The target is a DUF4325 domain-containing protein from an unclassified Methanimicrococcus. Its site combines a largely hydrophobic helical surface with neighbouring loops and some polar and charged side chains.

Target sequence, possibly one domain of the protein: MVNILTNTLNICKIIDSEFAVSFENGEKVYSEIKREIGNHGKVILSFAGISKAIPAFFSFLILVPEDFEGSQIRDLIEFKDMSEDHENIIDMVIVHTQKYHQDPEAYNSTFGSMLEI

Starting minibinder, 71 residues: MDERYKKKITSFAVRFVIEEGQEFLKNEKNESFIKEFIKFLKEIIEIGERLGGNPKILKILRKLLKKLEKR

Predicted complex (target, then binder):
């Protein structure tokens, strides 16, 4: 990676909301993340202005290894301006993405694989 | 975003959605936040119905939705 320019994406500005919840807004955020990583190799994702979030909102992070040749999420995305609750959510989602990719069948044995066609 | 991506995101999210929804039924008071979660839950159900998701999981999600709408 030779590009040293790293842009900051403000979640609340992308979604025009203090709530990191909806599926549609998660898609908007990931679209911006993917563009910035593609253009600059890395991105900063800022939680400034987000009051409430749910872990499910960040489920798009499951796509990062697939879209970027197995790269680790924290190698491509730097998270900033997080409350303790935001940090706990992101840590939990990343752990779950790792478990999923290591053994998708075991991870999905209760719920996830039941939605695949 | 293509349908395969939506399918993977939805499959990964279902566990979180069920757990978060149960917590919202017990404790959440912010109506705007709950309304956004209900919208998310509807989106997940729609994707599951369209892509042939597991009927047992869809029943759980629909039951959760009805409880949240009644609260």
């Amino acid at each position: 990676m030779v590009n040293i320019l790293t842009n900051t994406l403000n979640i609340c500005k992308i979604i025009d909301s203090e709530f990191a919840v909806s599926f549609e807004n998660g898609e908007k955020v990931y679209s911006e993340i993917k563009r910035e990583i593609g253009n600059h190799g890395k991105v900063i994702l800022s939680f400034a202005g987000i009051s409430k979030a749910i872990p499910a909102f960040f489920s798009f992070l499951i796509l990062v290894p697939e879209d970027f040749e197995g790269s680790q999420i924290r190698d491509l995305i730097e998270f900033k301006d997080m409350s303790e609750d935001h940090e706990n959510i992101i840590d939990m989602v990343i752990v779950h993405t790792q478990k999923y990719h290591q053994d998708p069948e075991a991870y999905n044995s209760t719920f996830g694989s039941m939605l695949e066609i | 975003m293509d349908e395969r991506y939506k399918k993977k995101i939805t499959s990964f999210a279902v566990r979180f959605v069920i757990e978060e929804g149960q917590e919202f039924l017990k404790n959440e008071k912010n109506e705007s936040f709950i309304k956004e979660f209900i919208k998310f839950l509807k989106e997940i159900i729609e994707i599951g119905e369209r892509l042939g998701g597991n009927p047992k999981i869809l029943k759980i999600l629909r039951k959760l939705l009805k409880k949240l709408e009644k609260r």

The binder's first helix lies along target Ser59, Ile62, Leu63 and His96, and its second covers target Phe19, Val21, Phe23 and Ile54. All structures and outcomes here come from computed predictions, not measurements. Each step makes one or more swaps in the best design so far.

## Step 1: positions 28 and 39

Glu28 goes to Asp and Lys39 to Phe. The predicted verdict is an equivalent binder, and neither swap is kept.

In the binder's loop, Glu28 forms a salt bridge with target Lys52, which the shorter Asp loses. Phe39 on helix 2 only grazes target Ser22 and Glu24, where Lys had no stable partner. The salt bridge appears dispensable, unless small gains elsewhere mask its loss.

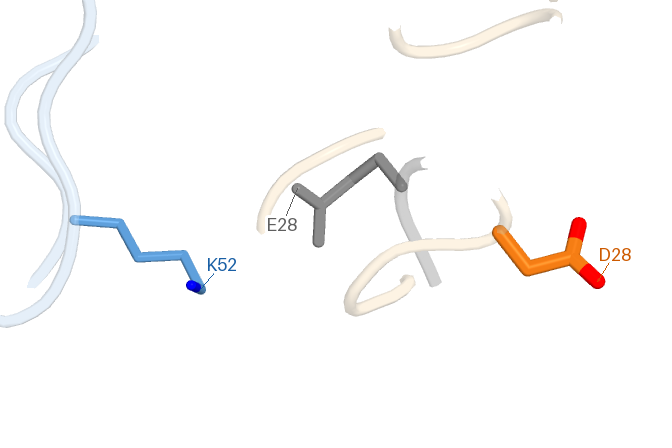
Glu28 to Asp beside target Lys52, with the old side chain gray, the new one orange and the target blue. Each close-up shows one of several predicted models, with close polar atoms joined by dashes; the text follows the consensus of the predictions, so the two can differ.

## Step 2: positions 18, 53 and 54

The variant with Ile18 to Leu, Gly53 to Lys and Asn54 to Ser is predicted to bind about as well as the starting design, which stays in place.

Leu18 on helix 1 gains a contact with target Phe111. The binder's loop at 53 and 54 lets go of target Met114 and Leu115, losing a backbone hydrogen bond, while binder Arg4 forms salt bridges with target Glu66 and Asp67. These changes may cancel, or each may matter little.

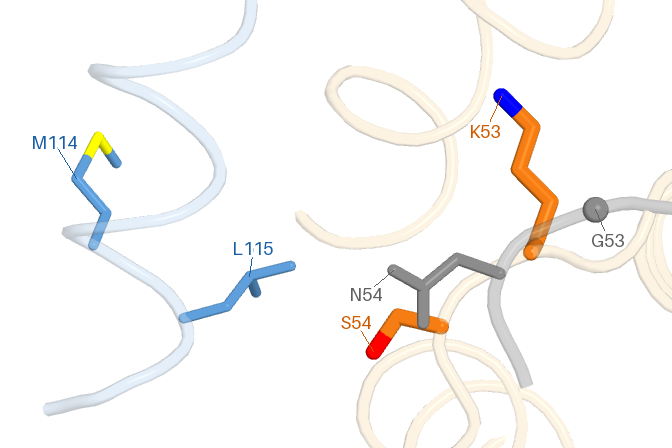
Asn54 to Ser and Gly53 to Lys, with target Met114 and Leu115.

## Step 3: positions 6, 9 and 32

Swapping Lys6 to Met, Ile9 to Gln and Ser32 to Phe harms predicted binding, and the set is dropped.

Ile9 on helix 1 sits among target Phe23, Ser59, Phe60 and Leu63. Gln keeps these neighbours but brings a polar amide into a mostly greasy pocket, a plausible cost. Met6 also loses the contact Lys made with target Phe23, so the blame cannot be assigned. Phe32 meets target Phe19, as Ser did.

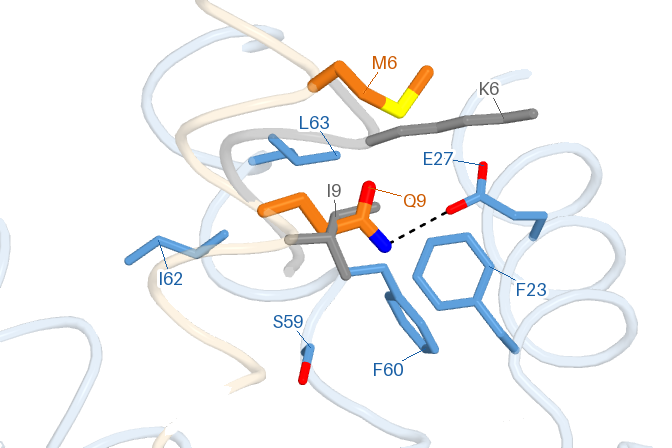
Ile9 to Gln and Lys6 to Met, with target Phe23, Ser59, Phe60 and Leu63.

## Step 4: position 12

Phe12 goes to Met. The prediction is an improved binder, which becomes the best design so far.

On helix 1, Met keeps the ring's contacts with target Ser59, Ile62, His96 and Thr97 but gives up Tyr100 and Tyr107. Next door, binder Ala13 now rests against target Ala56 and hydrogen bonds through its backbone to target Ser59. A slimmer, flexible side chain may let the helix settle more closely.

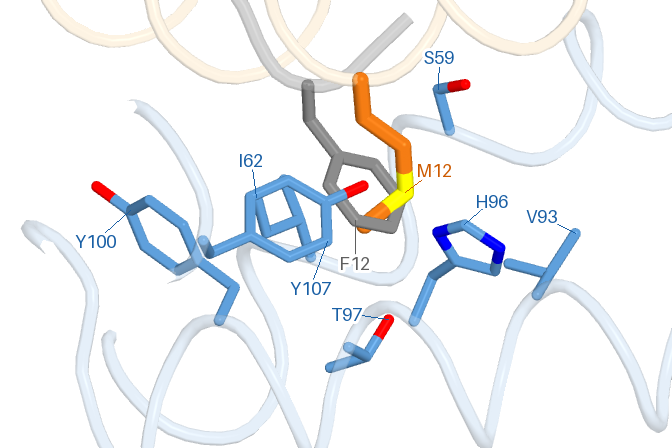
Phe12 to Met among target Ser59, Ile62, His96, Thr97, Tyr100 and Tyr107.

## Step 5: positions 9, 36 and 40

With Ile9 to Leu, Glu36 to Phe and Phe40 to Leu, the variant is predicted to bind far worse than the best design so far and is discarded.

Phe40 on helix 2 spans target Val21, Ser22, Phe23, Ile54 and Ala56, and Leu cannot reach the last two. Leu9 loses target Phe23, while Phe36 adds target Phe19 to its contact with Val21. Thinner packing at binder positions 9 and 40 is a likely cause, though no swap is tested alone.

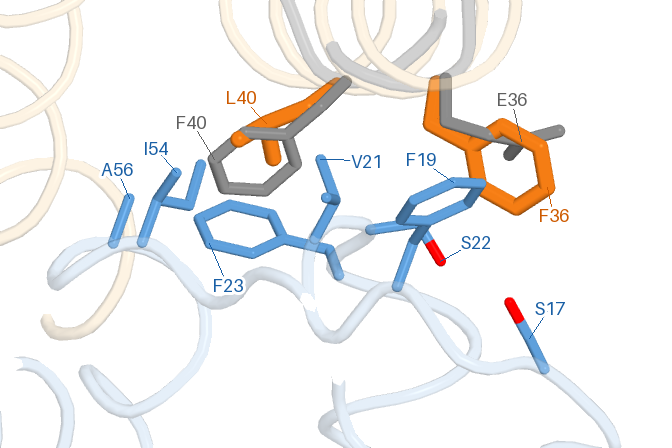
Phe40 to Leu and Glu36 to Phe, with target Phe19, Val21, Phe23, Ile54 and Ala56.

## Step 6: positions 30 and 47

For modelled binding, Asn30 to Leu with Ile47 to Phe is very harmful. Neither is carried forward.

In the binder's loop, Leu30 keeps target Phe19 but loses Lys52, a better partner for polar Asn. On helix 2, Phe47 meets target Leu115 in place of Phe23, and binder Glu43 also stops packing against that ring. The bulkier side chain may fit poorly here and disturb the helix.

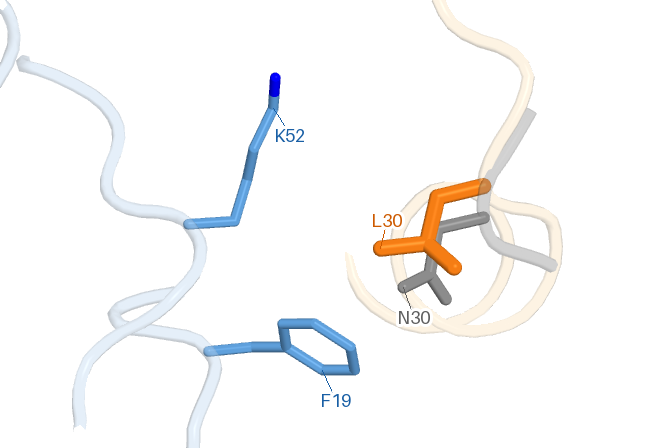
Asn30 to Leu, with target Phe19 and Lys52.

## Step 7: positions 11 and 15

Ser11 goes to His and Arg15 to Met. The computed result is an impaired binder, so both are dropped.

Both sit on helix 1. Where Ser hardly reaches the target, His11 hydrogen bonds to target Asn108 and touches Ser113. Met15 lies against target His96 and Phe111 but cannot replace the hydrogen bond from Arg to the backbone of target Tyr107. That loss may outweigh anything His adds.

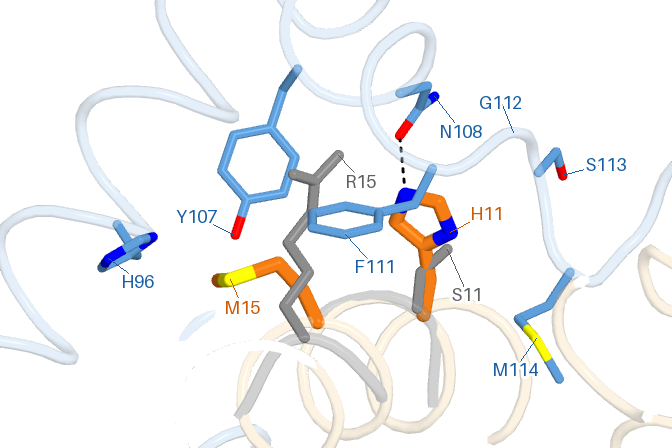
Arg15 to Met and Ser11 to His, with target His96, Tyr107, Asn108, Phe111 and Ser113.

## Step 8: positions 16 and 33

The variant with Phe16 to Ser and Phe33 to Trp is expected to be a far worse binder than the best design so far, and is set aside.

Phe16 on helix 1 covers target Pro55, Ala56, Met92, Val93 and His96. Ser hydrogen bonds to the backbone of target Ala56 but abandons the last three. Trp33 on helix 2 keeps all the partners Phe had, so the uncovered patch at binder position 16 is the likelier cause.

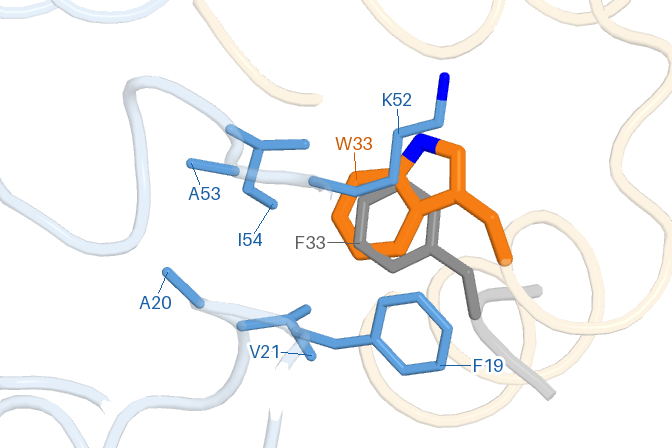
Phe33 to Trp, with target Phe19, Val21, Lys52, Ala53 and Ile54.

## Step 9: position 44

Ile44 to Leu is detrimental to predicted binding and is not kept.

This helix 2 residue only brushes the target, at Phe23 before the swap and Met114 after it. Binder Lys7 gains a contact with target Leu115. The contacts do not explain the decline.

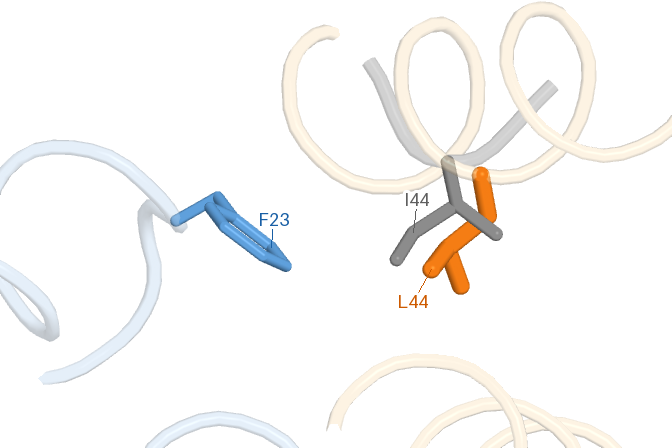
Ile44 to Leu near target Phe23.

## Step 10: positions 20 and 37

Glu20 goes to Asp and Phe37 to Trp. The modelled verdict is an equivalent binder, leaving the best design so far unchanged.

The shorter Asp20 on helix 1 draws back from target Pro55. Trp37 on helix 2 lies against target Val21 and Ile54 just as Phe does, which suggests room for a larger ring with little extra to grip.

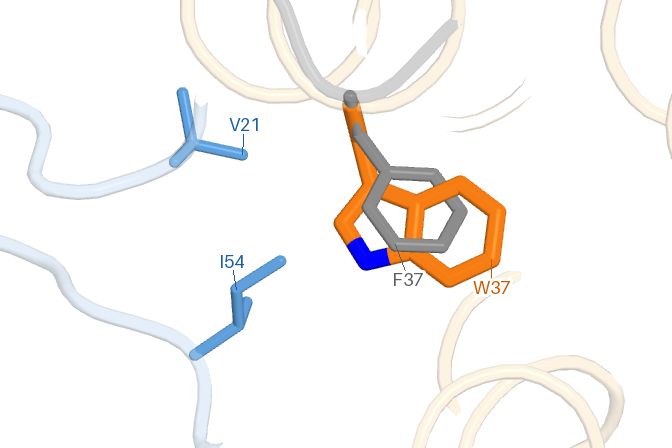
Phe37 to Trp, with target Val21 and Ile54.

## Step 11: positions 11 and 47

The variant with Ser11 to Asp and Ile47 to Leu is predicted to bind better than the best design so far, and replaces it.

Asp11 turns a marginal position into a polar anchor, hydrogen bonding to target Tyr100, Asn108 and Ser113 and to the backbone of Met114. A carboxylate suits this cluster of hydroxyl and amide donors. Leu47 loses steady contact with target Phe23, so Asp11 seems the likelier contributor, although the two are not separated.

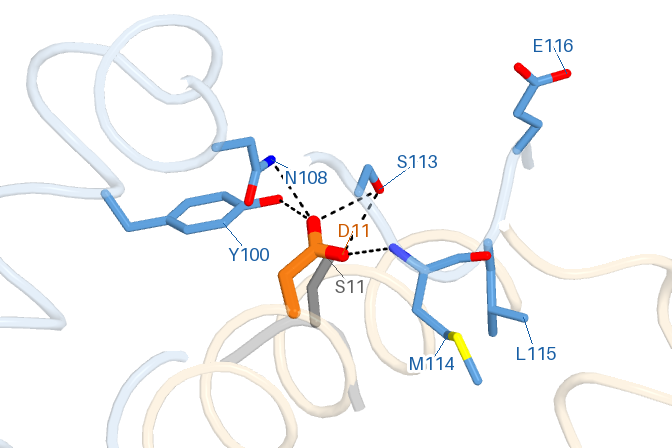
Ser11 to Asp among target Tyr100, Asn108, Ser113 and Met114.

## Step 12: positions 12, 57 and 60

Together, Met12 to Leu, Ile57 to Val and Ile60 to Arg weaken computed binding. None is retained.

Leu12 holds target Ser59 and Ile62 but loses His96, Thr97 and Tyr107, apparently lacking the reach of Met. On helix 3, Val57 keeps only Met114 of the target stretch from Phe111 to Met114, and Arg60 loses a faint contact with target Phe111. Reduced packing in either region could be responsible.

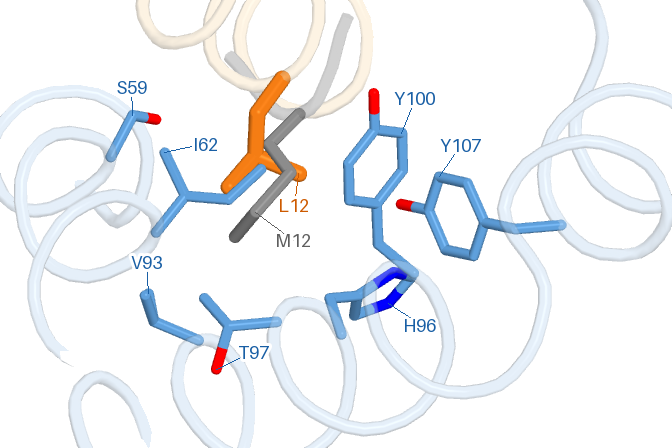
Met12 to Leu, with target Ser59, Ile62, His96, Thr97 and Tyr107.

## Step 13: position 20

Glu20 goes to Asp, this time alone. The prediction is an impaired binder, so Glu stays.

Both side chains just skim target Pro55 and Met92, and the charge is unchanged. The contacts offer no reason for the difference.

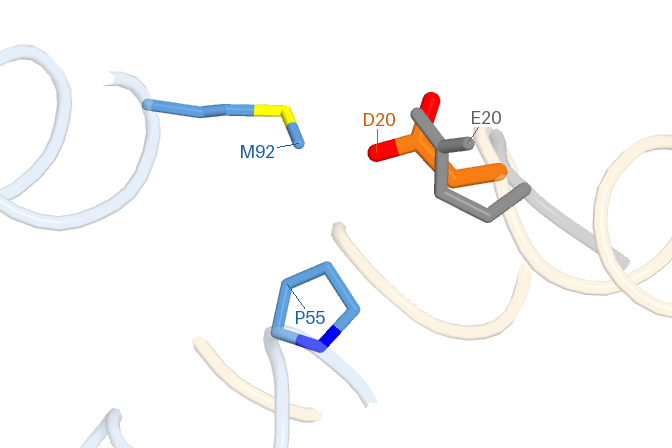
Glu20 to Asp near target Pro55 and Met92.

## Step 14: position 18

The Ile18 to Leu variant is modelled as a worse binder than the best design so far and is dropped.

Either residue touches target Phe111. Elsewhere on helix 1, however, Asp11 loses packing against target Tyr100 and Asn108, and binder Met12 loses target Tyr107. The altered branching may shift how the helix meets this part of the target.

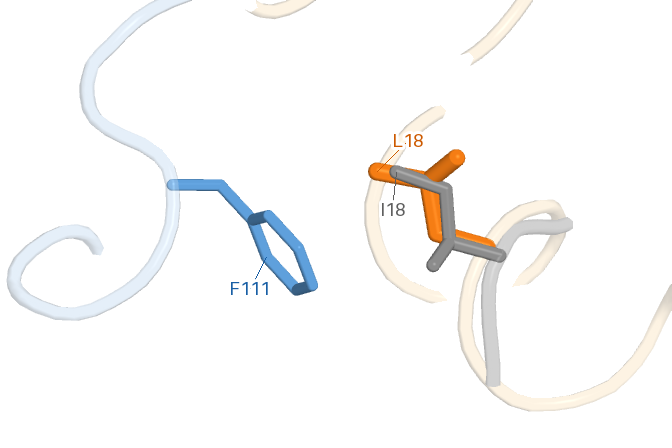
Ile18 to Leu beside target Phe111.

## Step 15: positions 8, 30 and 60

Combining Lys8 to Arg, Asn30 to Asp and Ile60 to Arg hurts predicted binding, and the set is not kept.

Arg8 on helix 1 preserves the salt bridge to target Glu66 but no longer packs against it. Asp30 loosens from target Phe19, and position 60 stays peripheral. Binder Asp11 and Met12 lose the same packing as in step 14, so several small losses may add up.

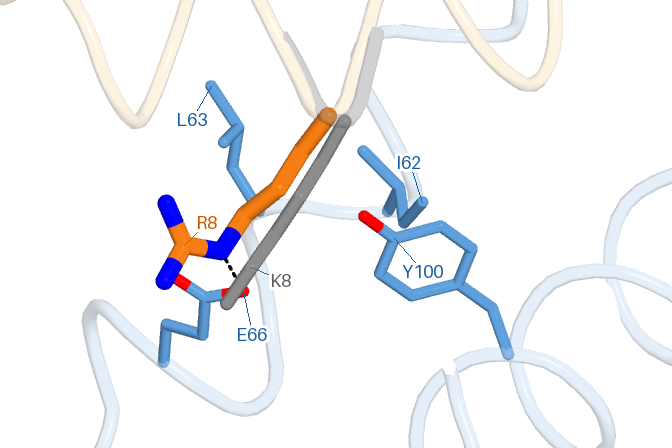
Lys8 to Arg, with target Ile62, Leu63, Glu66 and Tyr100.

## Step 16: positions 16, 20 and 37

Phe16 goes to Leu, Glu20 to Asp and Phe37 to Tyr. The predicted verdict is an improved binder, and all three are kept.

Unlike Ser in step 8, Leu16 still covers target Pro55, Ala56, Met92 and His96, giving up only Val93. Asp20 settles against target Pro55, Tyr37 touches target Val21 as well as Ile54, and binder Glu19 gains target His96. Since Asp20 alone was unfavourable, it either works differently beside these swaps or is outweighed by them.

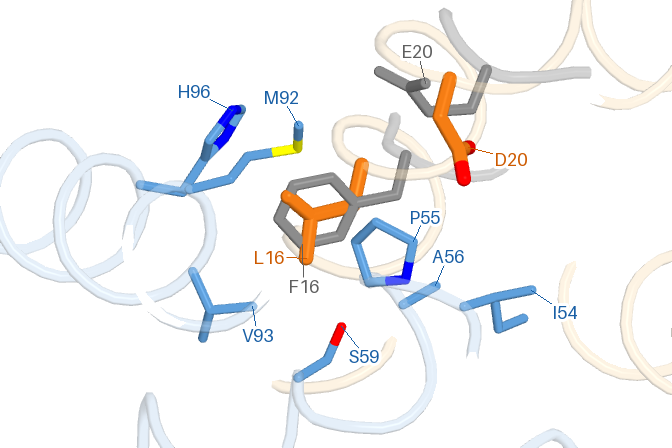
Phe16 to Leu and Glu20 to Asp, with target Pro55, Ala56, Met92, Val93 and His96.

## The resulting design

The design from step 16 is the best overall, with a confidently modelled interface and far better predicted binding than the start. It carries Ser11 to Asp, Phe12 to Met, Phe16 to Leu, Glu20 to Asp, Phe37 to Tyr and Ile47 to Leu.

Final sequence: MDERYKKKITDMAVRLVIEDGQEFLKNEKNESFIKEYIKFLKEIIELGERLGGNPKILKILRKLLKKLEKR

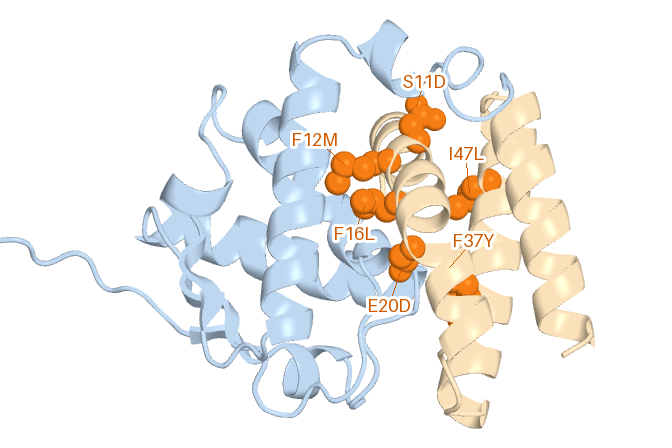
The final complex, with the target pale blue, the binder pale orange and side chains that differ from the start as orange spheres.

## What the target wants from a binder

On binder helix 1, the predictions favour hydrophobic side chains that fit without excess bulk. The clearest case is Met12, between target Ser59, Ile62 and His96. Combined swaps also support Ile9 against target Phe23, Phe60 and Leu63, and Leu16 over target Pro55 and Met92. Polar binder residues flank this strip: Lys8 pairs with target Glu66, Arg15 bonds to the backbone of target Tyr107, and Asp11 bonds to target Asn108, the only one of its hydrogen bonds to persist in the final model.

On helix 2, the favoured design lays aromatic rings at 33, 37 and 40 across target Val21 and Ile54. Binder position 47 is aliphatic, and its Leu touches target Phe23 in the final model.

The predictions disfavour Leu in place of binder Ile18 or Ile44, conservative as those swaps look, and Asp20 on its own. With less certainty, because these came with other swaps, they argue against a polar residue at binder position 9, Leu at 12 or 40, losing Arg15, a small polar residue at 16 and an aromatic ring at 47.